Client: The target is an Hpt domain-containing protein from Geothrix, possibly one domain of a larger chain. The site is a mostly helical surface with a short loop, and the binder is a nanobody.

Target sequence: MNELPILDPRPLRDLLELGASPALVQELIVLFQEDVPTRMALLRAALAAGDGPQTRMEAHQLKGALSNMGLARFAELASRIEACVLADQLERAPALAEGLPAVYDEALQALQQAYPQT

Starting nanobody: QLQLQESGPGLVKPSETLSLTCTVSGGSISNRLDIWGWIRQPPGKGLEWIGHINSSGRTDYNPSLENRVTISVDTSKNQFSLKLSSVTAADTAVYYCARLEPYSVLNFHRGQGTLVTVSS

Here is the predicted structure of the unmutated complex.
Amino acid sequence: MNELPILDPRPLRDLLELGASPALVQELIVLFQEDVPTRMALLRAALAAGDGPQTRMEAHQLKGALSNMGLARFAELASRIEACVLADQLERAPALAEGLPAVYDEALQALQQAYPQT
Amino acid sequence: QLQLQESGPGLVKPSETLSLTCTVSGGSISNRLDIWGWIRQPPGKGLEWIGHINSSGRTDYNPSLENRVTISVDTSKNQFSLKLSSVTAADTAVYYCARLEPYSVLNFHRGQGTLVTVSS
């Protein structure tokens, strides 16, 4: 787990190299702050309800979004939660989900460090 | 099933304004989390980001083009548009409209593209 970077800079760097301004990156970080906590709450609610299909759906969507921003470690945690459902081992997912708040904070800090506001 | 379709003249004279419209179907342009953009690919070259507009109406443009670009939205028609003024032959390209989902910087959903040629 700890061998994955919290932030792979390539996805956002590639966007800047296409000609997008740093302002677009700041907008993506704001959207991350507005959307990801809500999605984490939905995932945790599905786990609390024992709802395997909903847990899988929420984890899968979160994994995809996080990978696209280069948030590899956060995406891997979501992937492992999804894998619990796919392996019919939903009871293992809550322990993994306990790591979500910390990895979110690390990801946000890494994004802000890499792309500071002026 | 979200779909984006570019429309507009395929031929524009030098010094005039290139004007394109993107019609969005299968989804709402007013979604708070979506960013709507224009991209182009000149013949034999890579993709170039032109600019975007978000749900609040804020725009941001490629610095190399920003003096000539206007992107706007018409929510009543579920459309957004590009105007690029003072065109030259260097602006000949395939133009794409795109939706940039939150976090989806390289896998944006885009239209089929439309060739715009700048020529006398």

How do they fit together?

Consultant: Every structure and effect on binding here is computed, not measured. Numbering runs sequentially along each chain, without an antibody scheme. The nanobody's framework W49 lies against target L15, L18 and the adjoining loop, its CDR2 residues H52 and N54 hydrogen-bond to target E27, and CDR1 and CDR3 rest on the helices.

Client: Take R32S in CDR1, with L100I and Y103D in CDR3. R32 forms a salt bridge with target E34, L100 touches target L24, and Y103 contacts target L31, F32, D35, V36, A65 and M69.

Consultant: This is expected to reduce affinity greatly. No reliable pose emerges, so the mutations' effects cannot be separated, and the starting design remains the incumbent.

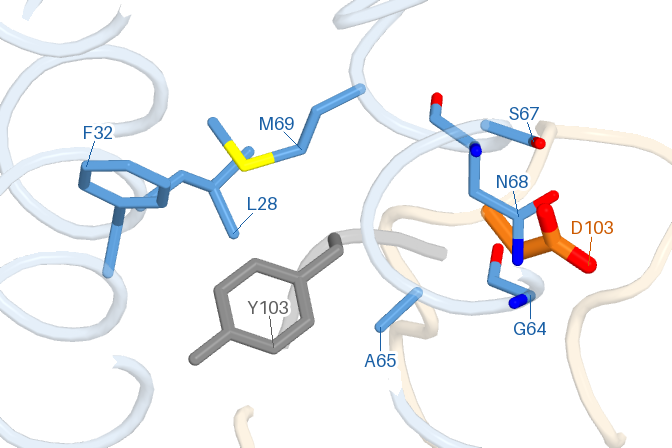
Y103D laid onto the earlier pose near target F32, A65 and M69, with the old side chain gray, the new orange and target residues blue. Throughout, dashed lines are the polar contacts of just the one model drawn; a bond that most other predictions lack is treated as absent in the text.

Client: What about L33F, with R58I and Y61T in CDR2? L33 rests against target D35, while R58 and Y61 only graze target E27 and S21, respectively.

Consultant: The set is predicted to be neutral and is not kept. F33 adds target L31, I58 has no lasting contact, and T61 stays marginal, suggesting some tolerance at these edges.

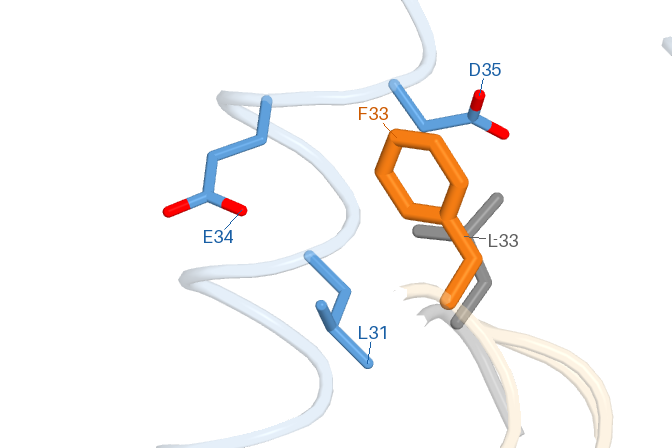
L33F beside target L31, E34 and D35.

Client: And L33F with D60I? L33 meets target D35, and D60 in CDR2 hydrogen-bonds to target S21.

Consultant: That is expected to hurt, and the pose is uncertain. L33F appears in a neutral variant, so suspicion falls on I60, whose side chain cannot hydrogen-bond.

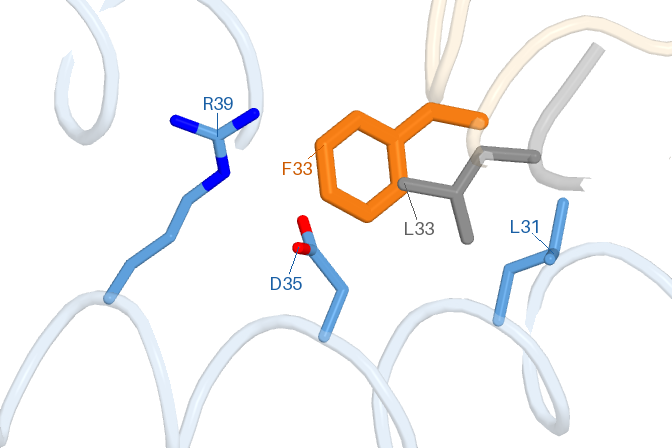
L33F near target L31, D35 and R39.

Client: Consider I35F in CDR1, with P102L and S104D in CDR3. I35 touches target L24 and L31, P102 touches target L31, and S104 skims target N68.

Consultant: Affinity is expected to stay about level, so the incumbent stands. F35 adds target E27 and L28, binder R32 pairs with target D35, and L102 and D104 keep the old contacts. Extra contacts need not bring a predicted gain.

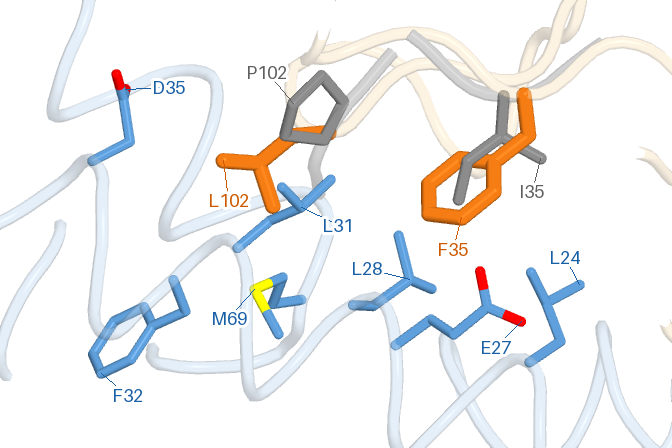
I35F and P102L among target L24, E27, L28 and L31.

Client: How about L33S, P102I and Y103D? L33 touches target D35, P102 touches target L31, and Y103 covers the target patch around F32, A65 and M69.

Consultant: This variant is expected to be a much stronger binder and becomes the incumbent. I102 takes over much of that hydrophobic patch, while D103 forms a salt bridge with target R39 and a backbone hydrogen bond to target N68. S33 hydrogen-bonds to target E34, which loses its bridge to binder R32. Y103D also occurs in a losing variant, so it may pay only when a neighbour replaces the tyrosine's packing.

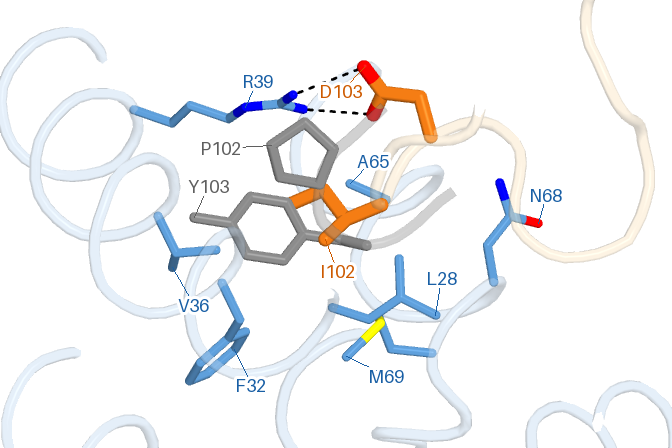
Y103D and P102I near target F32, R39 and M69, with the old binder laid onto the new pose.

Client: From there, what of N54D, L100I and D103Y? N54 hydrogen-bonds to target E27, L100 contacts target L24 and L28, and D103 pairs with target R39.

Consultant: They are predicted to be strongly deleterious. D54 puts a negative charge beside target E27, I100 nearly loses both leucines, and Y103 trades the salt bridge for hydrogen bonds to target D35 and R39. Repulsion and looser packing probably both contribute.

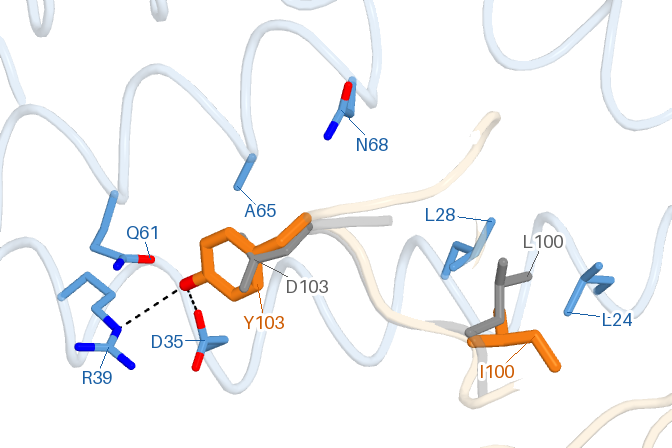
D103Y and L100I with target L24, L28, D35 and R39.

Client: Next is S33Y, I35N and I102H. S33 bonds to target E34, I35 lies against target L24, E27 and L31, and I102 fills the hydrophobic patch.

Consultant: A much weaker binder is expected, with no dependable placement. Polar asparagine and histidine plausibly suit these greasy surfaces poorly, though the bulk of Y33 could also matter.

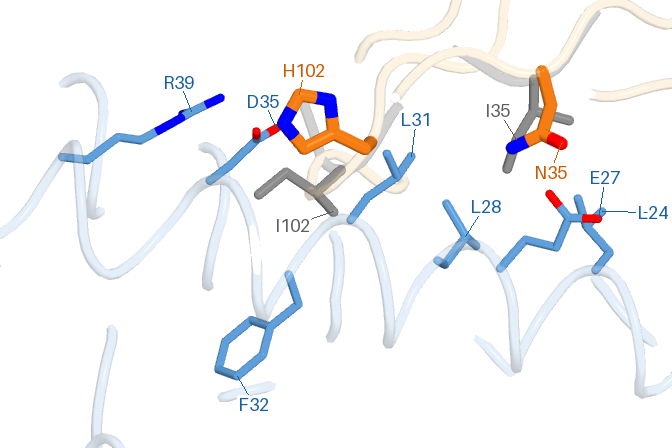
I102H and I35N laid onto the earlier pose near target L24, L31 and F32.

Client: What about I102M, V105T and L106T in CDR3? I102 covers the patch, V105 touches target L15, L28, N68 and M69, and L106 touches target P11, D14 and L15.

Consultant: These are expected to hurt badly. M102 still reaches target F32, A65 and M69, but both threonines merely brush target N68. Lost hydrophobic packing is the likely cause.

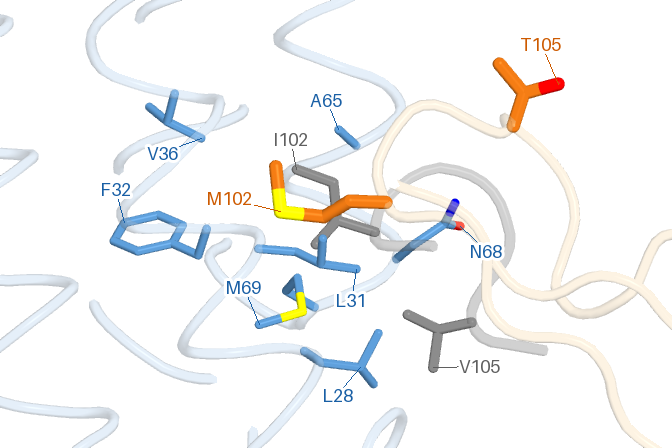
I102M and V105T near target L28, F32, N68 and M69.

Client: And I29V in CDR1 with S56G in CDR2? Neither original residue consistently touches the target.

Consultant: The pair is expected to reduce affinity. The replacements make no stable contact either, so the contacts offer no explanation.

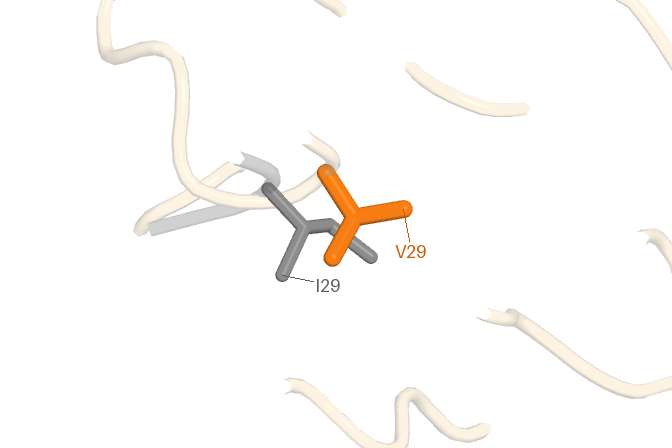
I29V, with no target residue close enough to draw.

Client: Suppose S56G comes with R32S. In the incumbent, neither position has a steady target partner.

Consultant: That is predicted to be highly deleterious, and the pose is unresolved. R32 might support the loop or attract the acidic surface nearby, but the contacts do not show this.

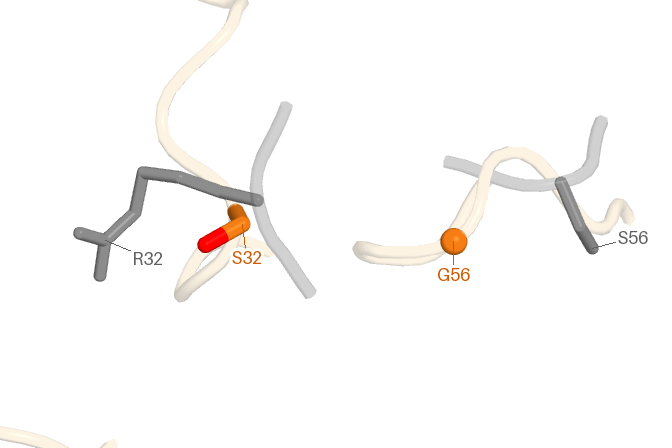
R32S and S56G, with no target residue within drawing range.

Client: How do D60P and Y61F fare? D60 bonds to target S21 and touches target A23, while Y61 grazes that serine.

Consultant: They are expected to reduce affinity sharply. P60 keeps the alanine contact but loses the hydrogen bond, and F61 remains peripheral. Binder I35, W49 and I102 also shed contacts, so losing that polar anchor may shift the whole fit.

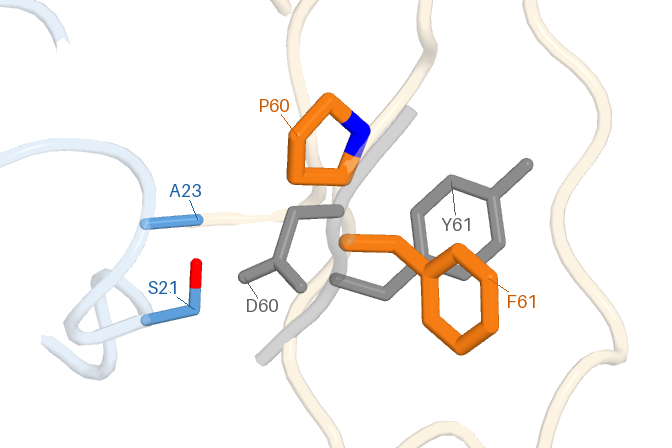
D60P and Y61F beside target S21 and A23.

Client: What of S56R and D103G? S56 has no regular partner, whereas D103 engages target R39 and N68.

Consultant: This variant is expected to be a weaker binder. R56 finds no partner, and G103 only skims target N68. Binder S33 gains a bond to target D35, but CDR3 packing thins. The missing salt bridge and a floppier loop are plausible causes.

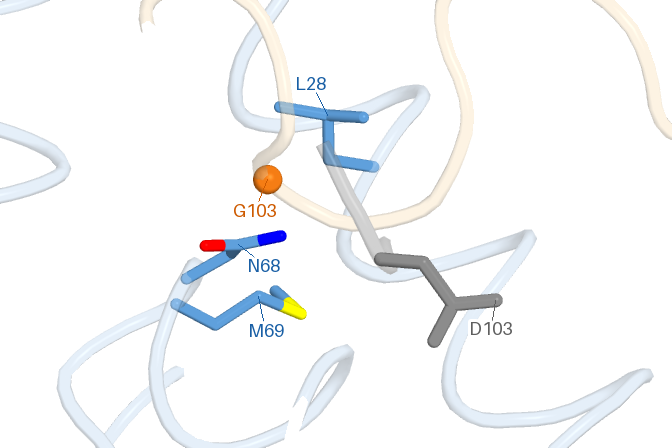
D103G near target L28, N68 and M69, with the old binder laid onto the new pose.

Client: Consider Y61F, L100H and D103T. Y61 brushes target S21, L100 sits on target L24 and L28, and D103 pairs with target R39.

Consultant: Together they are expected to hurt severely. No trustworthy pose results, but a polar ring against leucines and the removal of a paired charge could each be costly.

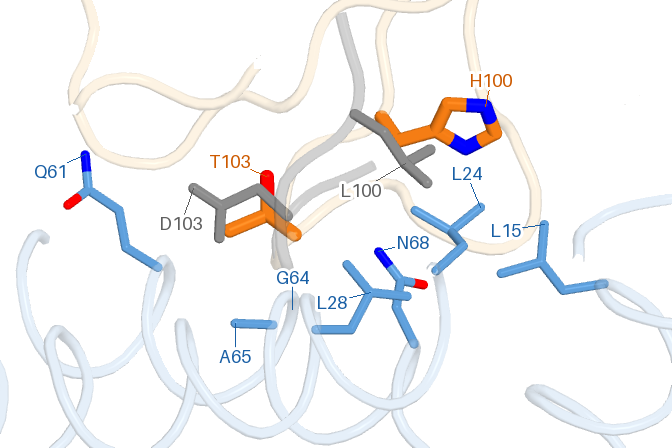
D103T and L100H near target L24, L28 and N68.

Client: And S33M, I102H and D103S? The old residues contact target E34, the hydrophobic patch and target R39, respectively.

Consultant: The combination is predicted to be very deleterious, leaving the binding mode unclear. As in the other I102H variant, histidine may fit the patch poorly, but the polar contacts are also at risk.

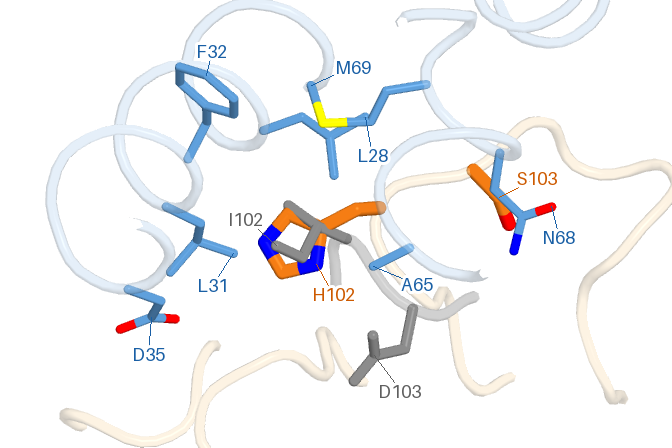
I102H and D103S near target F32, A65 and M69.

Client: What about I35F with D103Y? I35 touches target L24, E27 and L31, and D103 bridges to target R39.

Consultant: Expect a far weaker binder. F35 keeps the same partners, while Y103 hydrogen-bonds to the arginine and rests on target A65, which binder I102 loses. Both D103Y variants fare poorly, suggesting that tyrosine sacrifices charge pairing and may crowd I102.

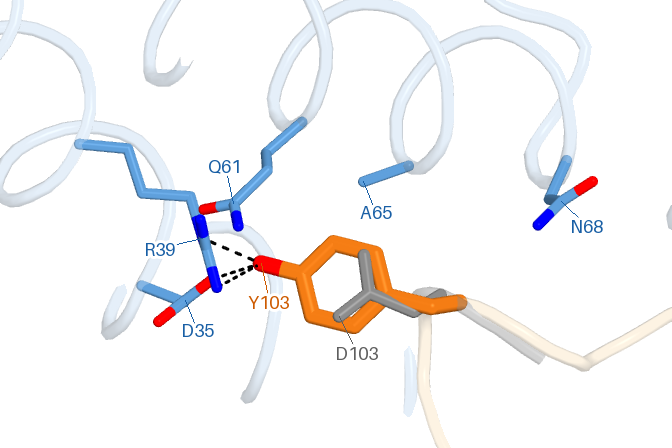
D103Y beside target R39, A65 and N68.

Client: Take S33E, D60E and L106F. S33 bonds to target E34, D60 bonds to target S21, and L106 lies on target P11, D14 and L15.

Consultant: These are expected to reduce affinity substantially, and no clear pose is found. E33 could repel the target's acidic residues, while E60 and F106 may be too large for their places.

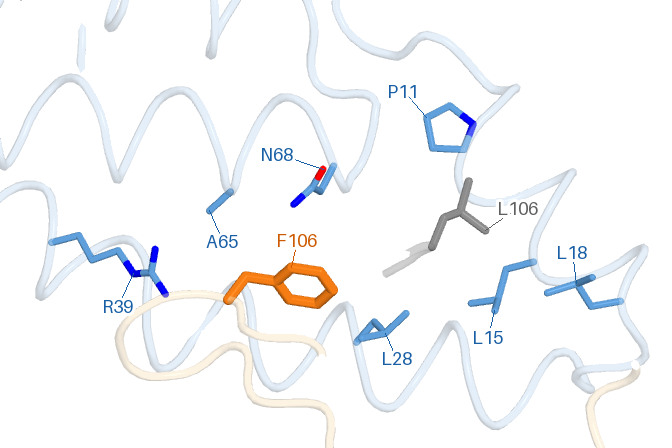
L106F laid onto the earlier pose near target P11, L15 and L18.

Client: How about L100K and F108L in CDR3? L100 contacts target L24 and L28, and F108 contacts target L15 and L18.

Consultant: The pair is expected to hurt greatly. The geometry is uncertain, but burying a charge among leucines is probably costly, and L108 offers less surface than the ring.

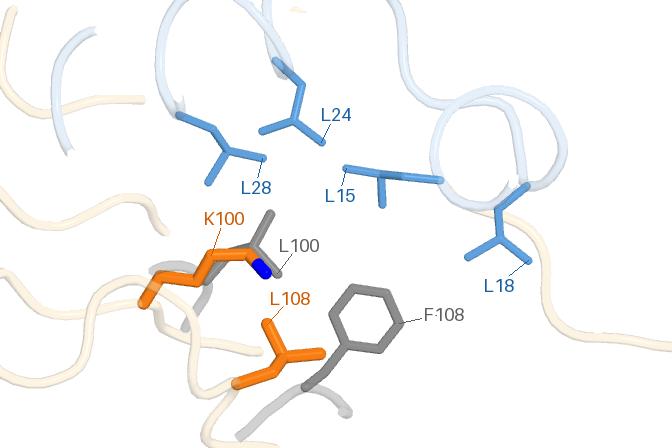
L100K and F108L laid onto the earlier pose among target L15, L18, L24 and L28.

Client: And I35Y, I102L and F108Y? I35 meets target L24, E27 and L31, I102 occupies the patch, and F108 meets target L15 and L18.

Consultant: This set is predicted to be strongly deleterious, without a settled pose. The new hydroxyls may lack partners, and leucine's different branching could fit the patch less well.

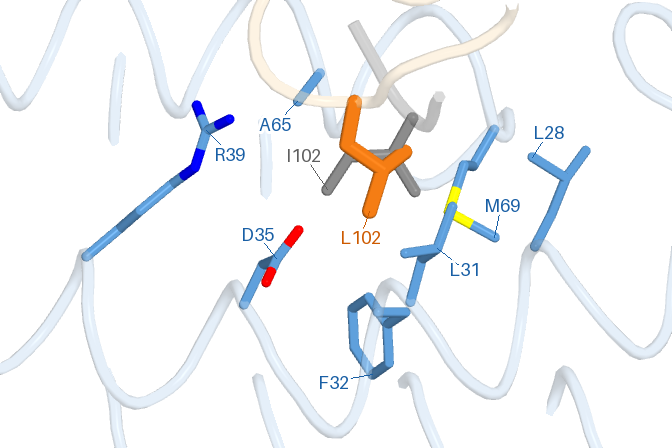
I102L near target L31, F32, A65 and M69.

Client: What about S56G with E101S? S56 makes no persistent contact, and E101 in CDR3 lightly touches target L28 and L31.

Consultant: This is expected to enhance affinity greatly, and both mutations are kept. G56 has no steady partner and S101 only grazes target L28, but other contacts shift. Binder S33 bonds to target D35, I102 reaches target R39, and L100 exchanges target L28 for L15, which binder F108 releases. Removing a charge beside leucines may let CDR3 settle. S56G also appears in losing variants, which points toward E101S without isolating it.

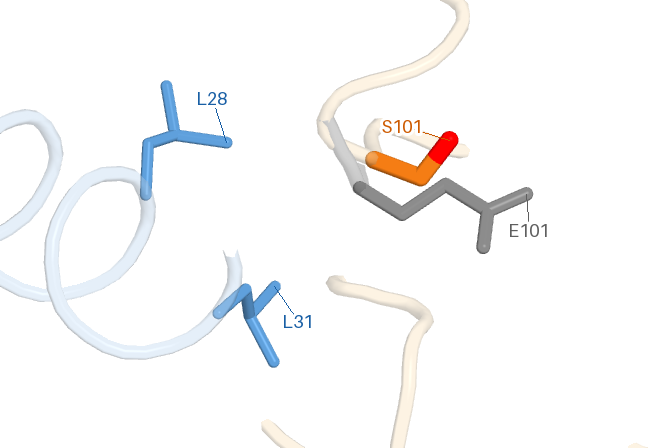
E101S beside target L28 and L31.

Client: Which design comes out best overall?

Consultant: The one carrying L33S, S56G, E101S, P102I and Y103D. It is expected to be a much stronger binder than the start, and its modelled interface is confident.

Its sequence: QLQLQESGPGLVKPSETLSLTCTVSGGSISNRSDIWGWIRQPPGKGLEWIGHINSGGRTDYNPSLENRVTISVDTSKNQFSLKLSSVTAADTAVYYCARLSIDSVLNFHRGQGTLVTVSS

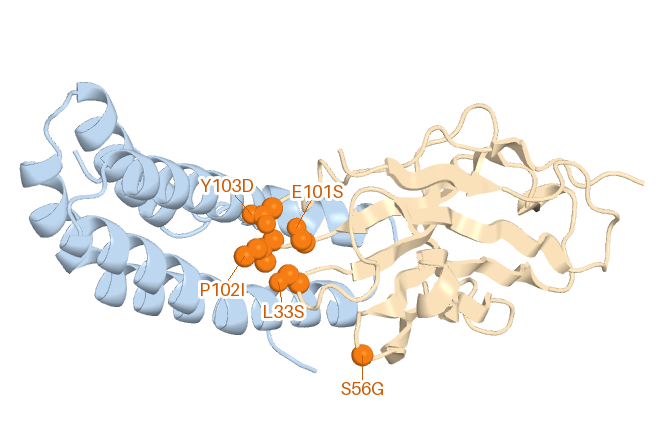
The whole final complex, with the target pale blue, the binder pale orange and side chains that differ from the start as orange spheres.

Client: So what does this target want from a binder?

Consultant: The predictions favor a hydrophobic centre with polar anchors around it. Binder I102 covers target L31, F32, A65 and M69, and alongside it D103 pairs with target R39. Binder I35, W49, L100, V105, L106 and F108 supply nonpolar side chains for the leucine-rich surface. At the rim, the predictions favor a small, uncharged residue at binder position 101, and hydrogen bonds from S33 to target D35, from H52 and N54 to target E27, and from D60 to target S21.

They disfavor polar or charged replacements in the hydrophobic centre, an acid facing target E27, and giving up binder D60 or D103. Because the mutations come in groups, these preferences are inferences about combinations more than about single residues.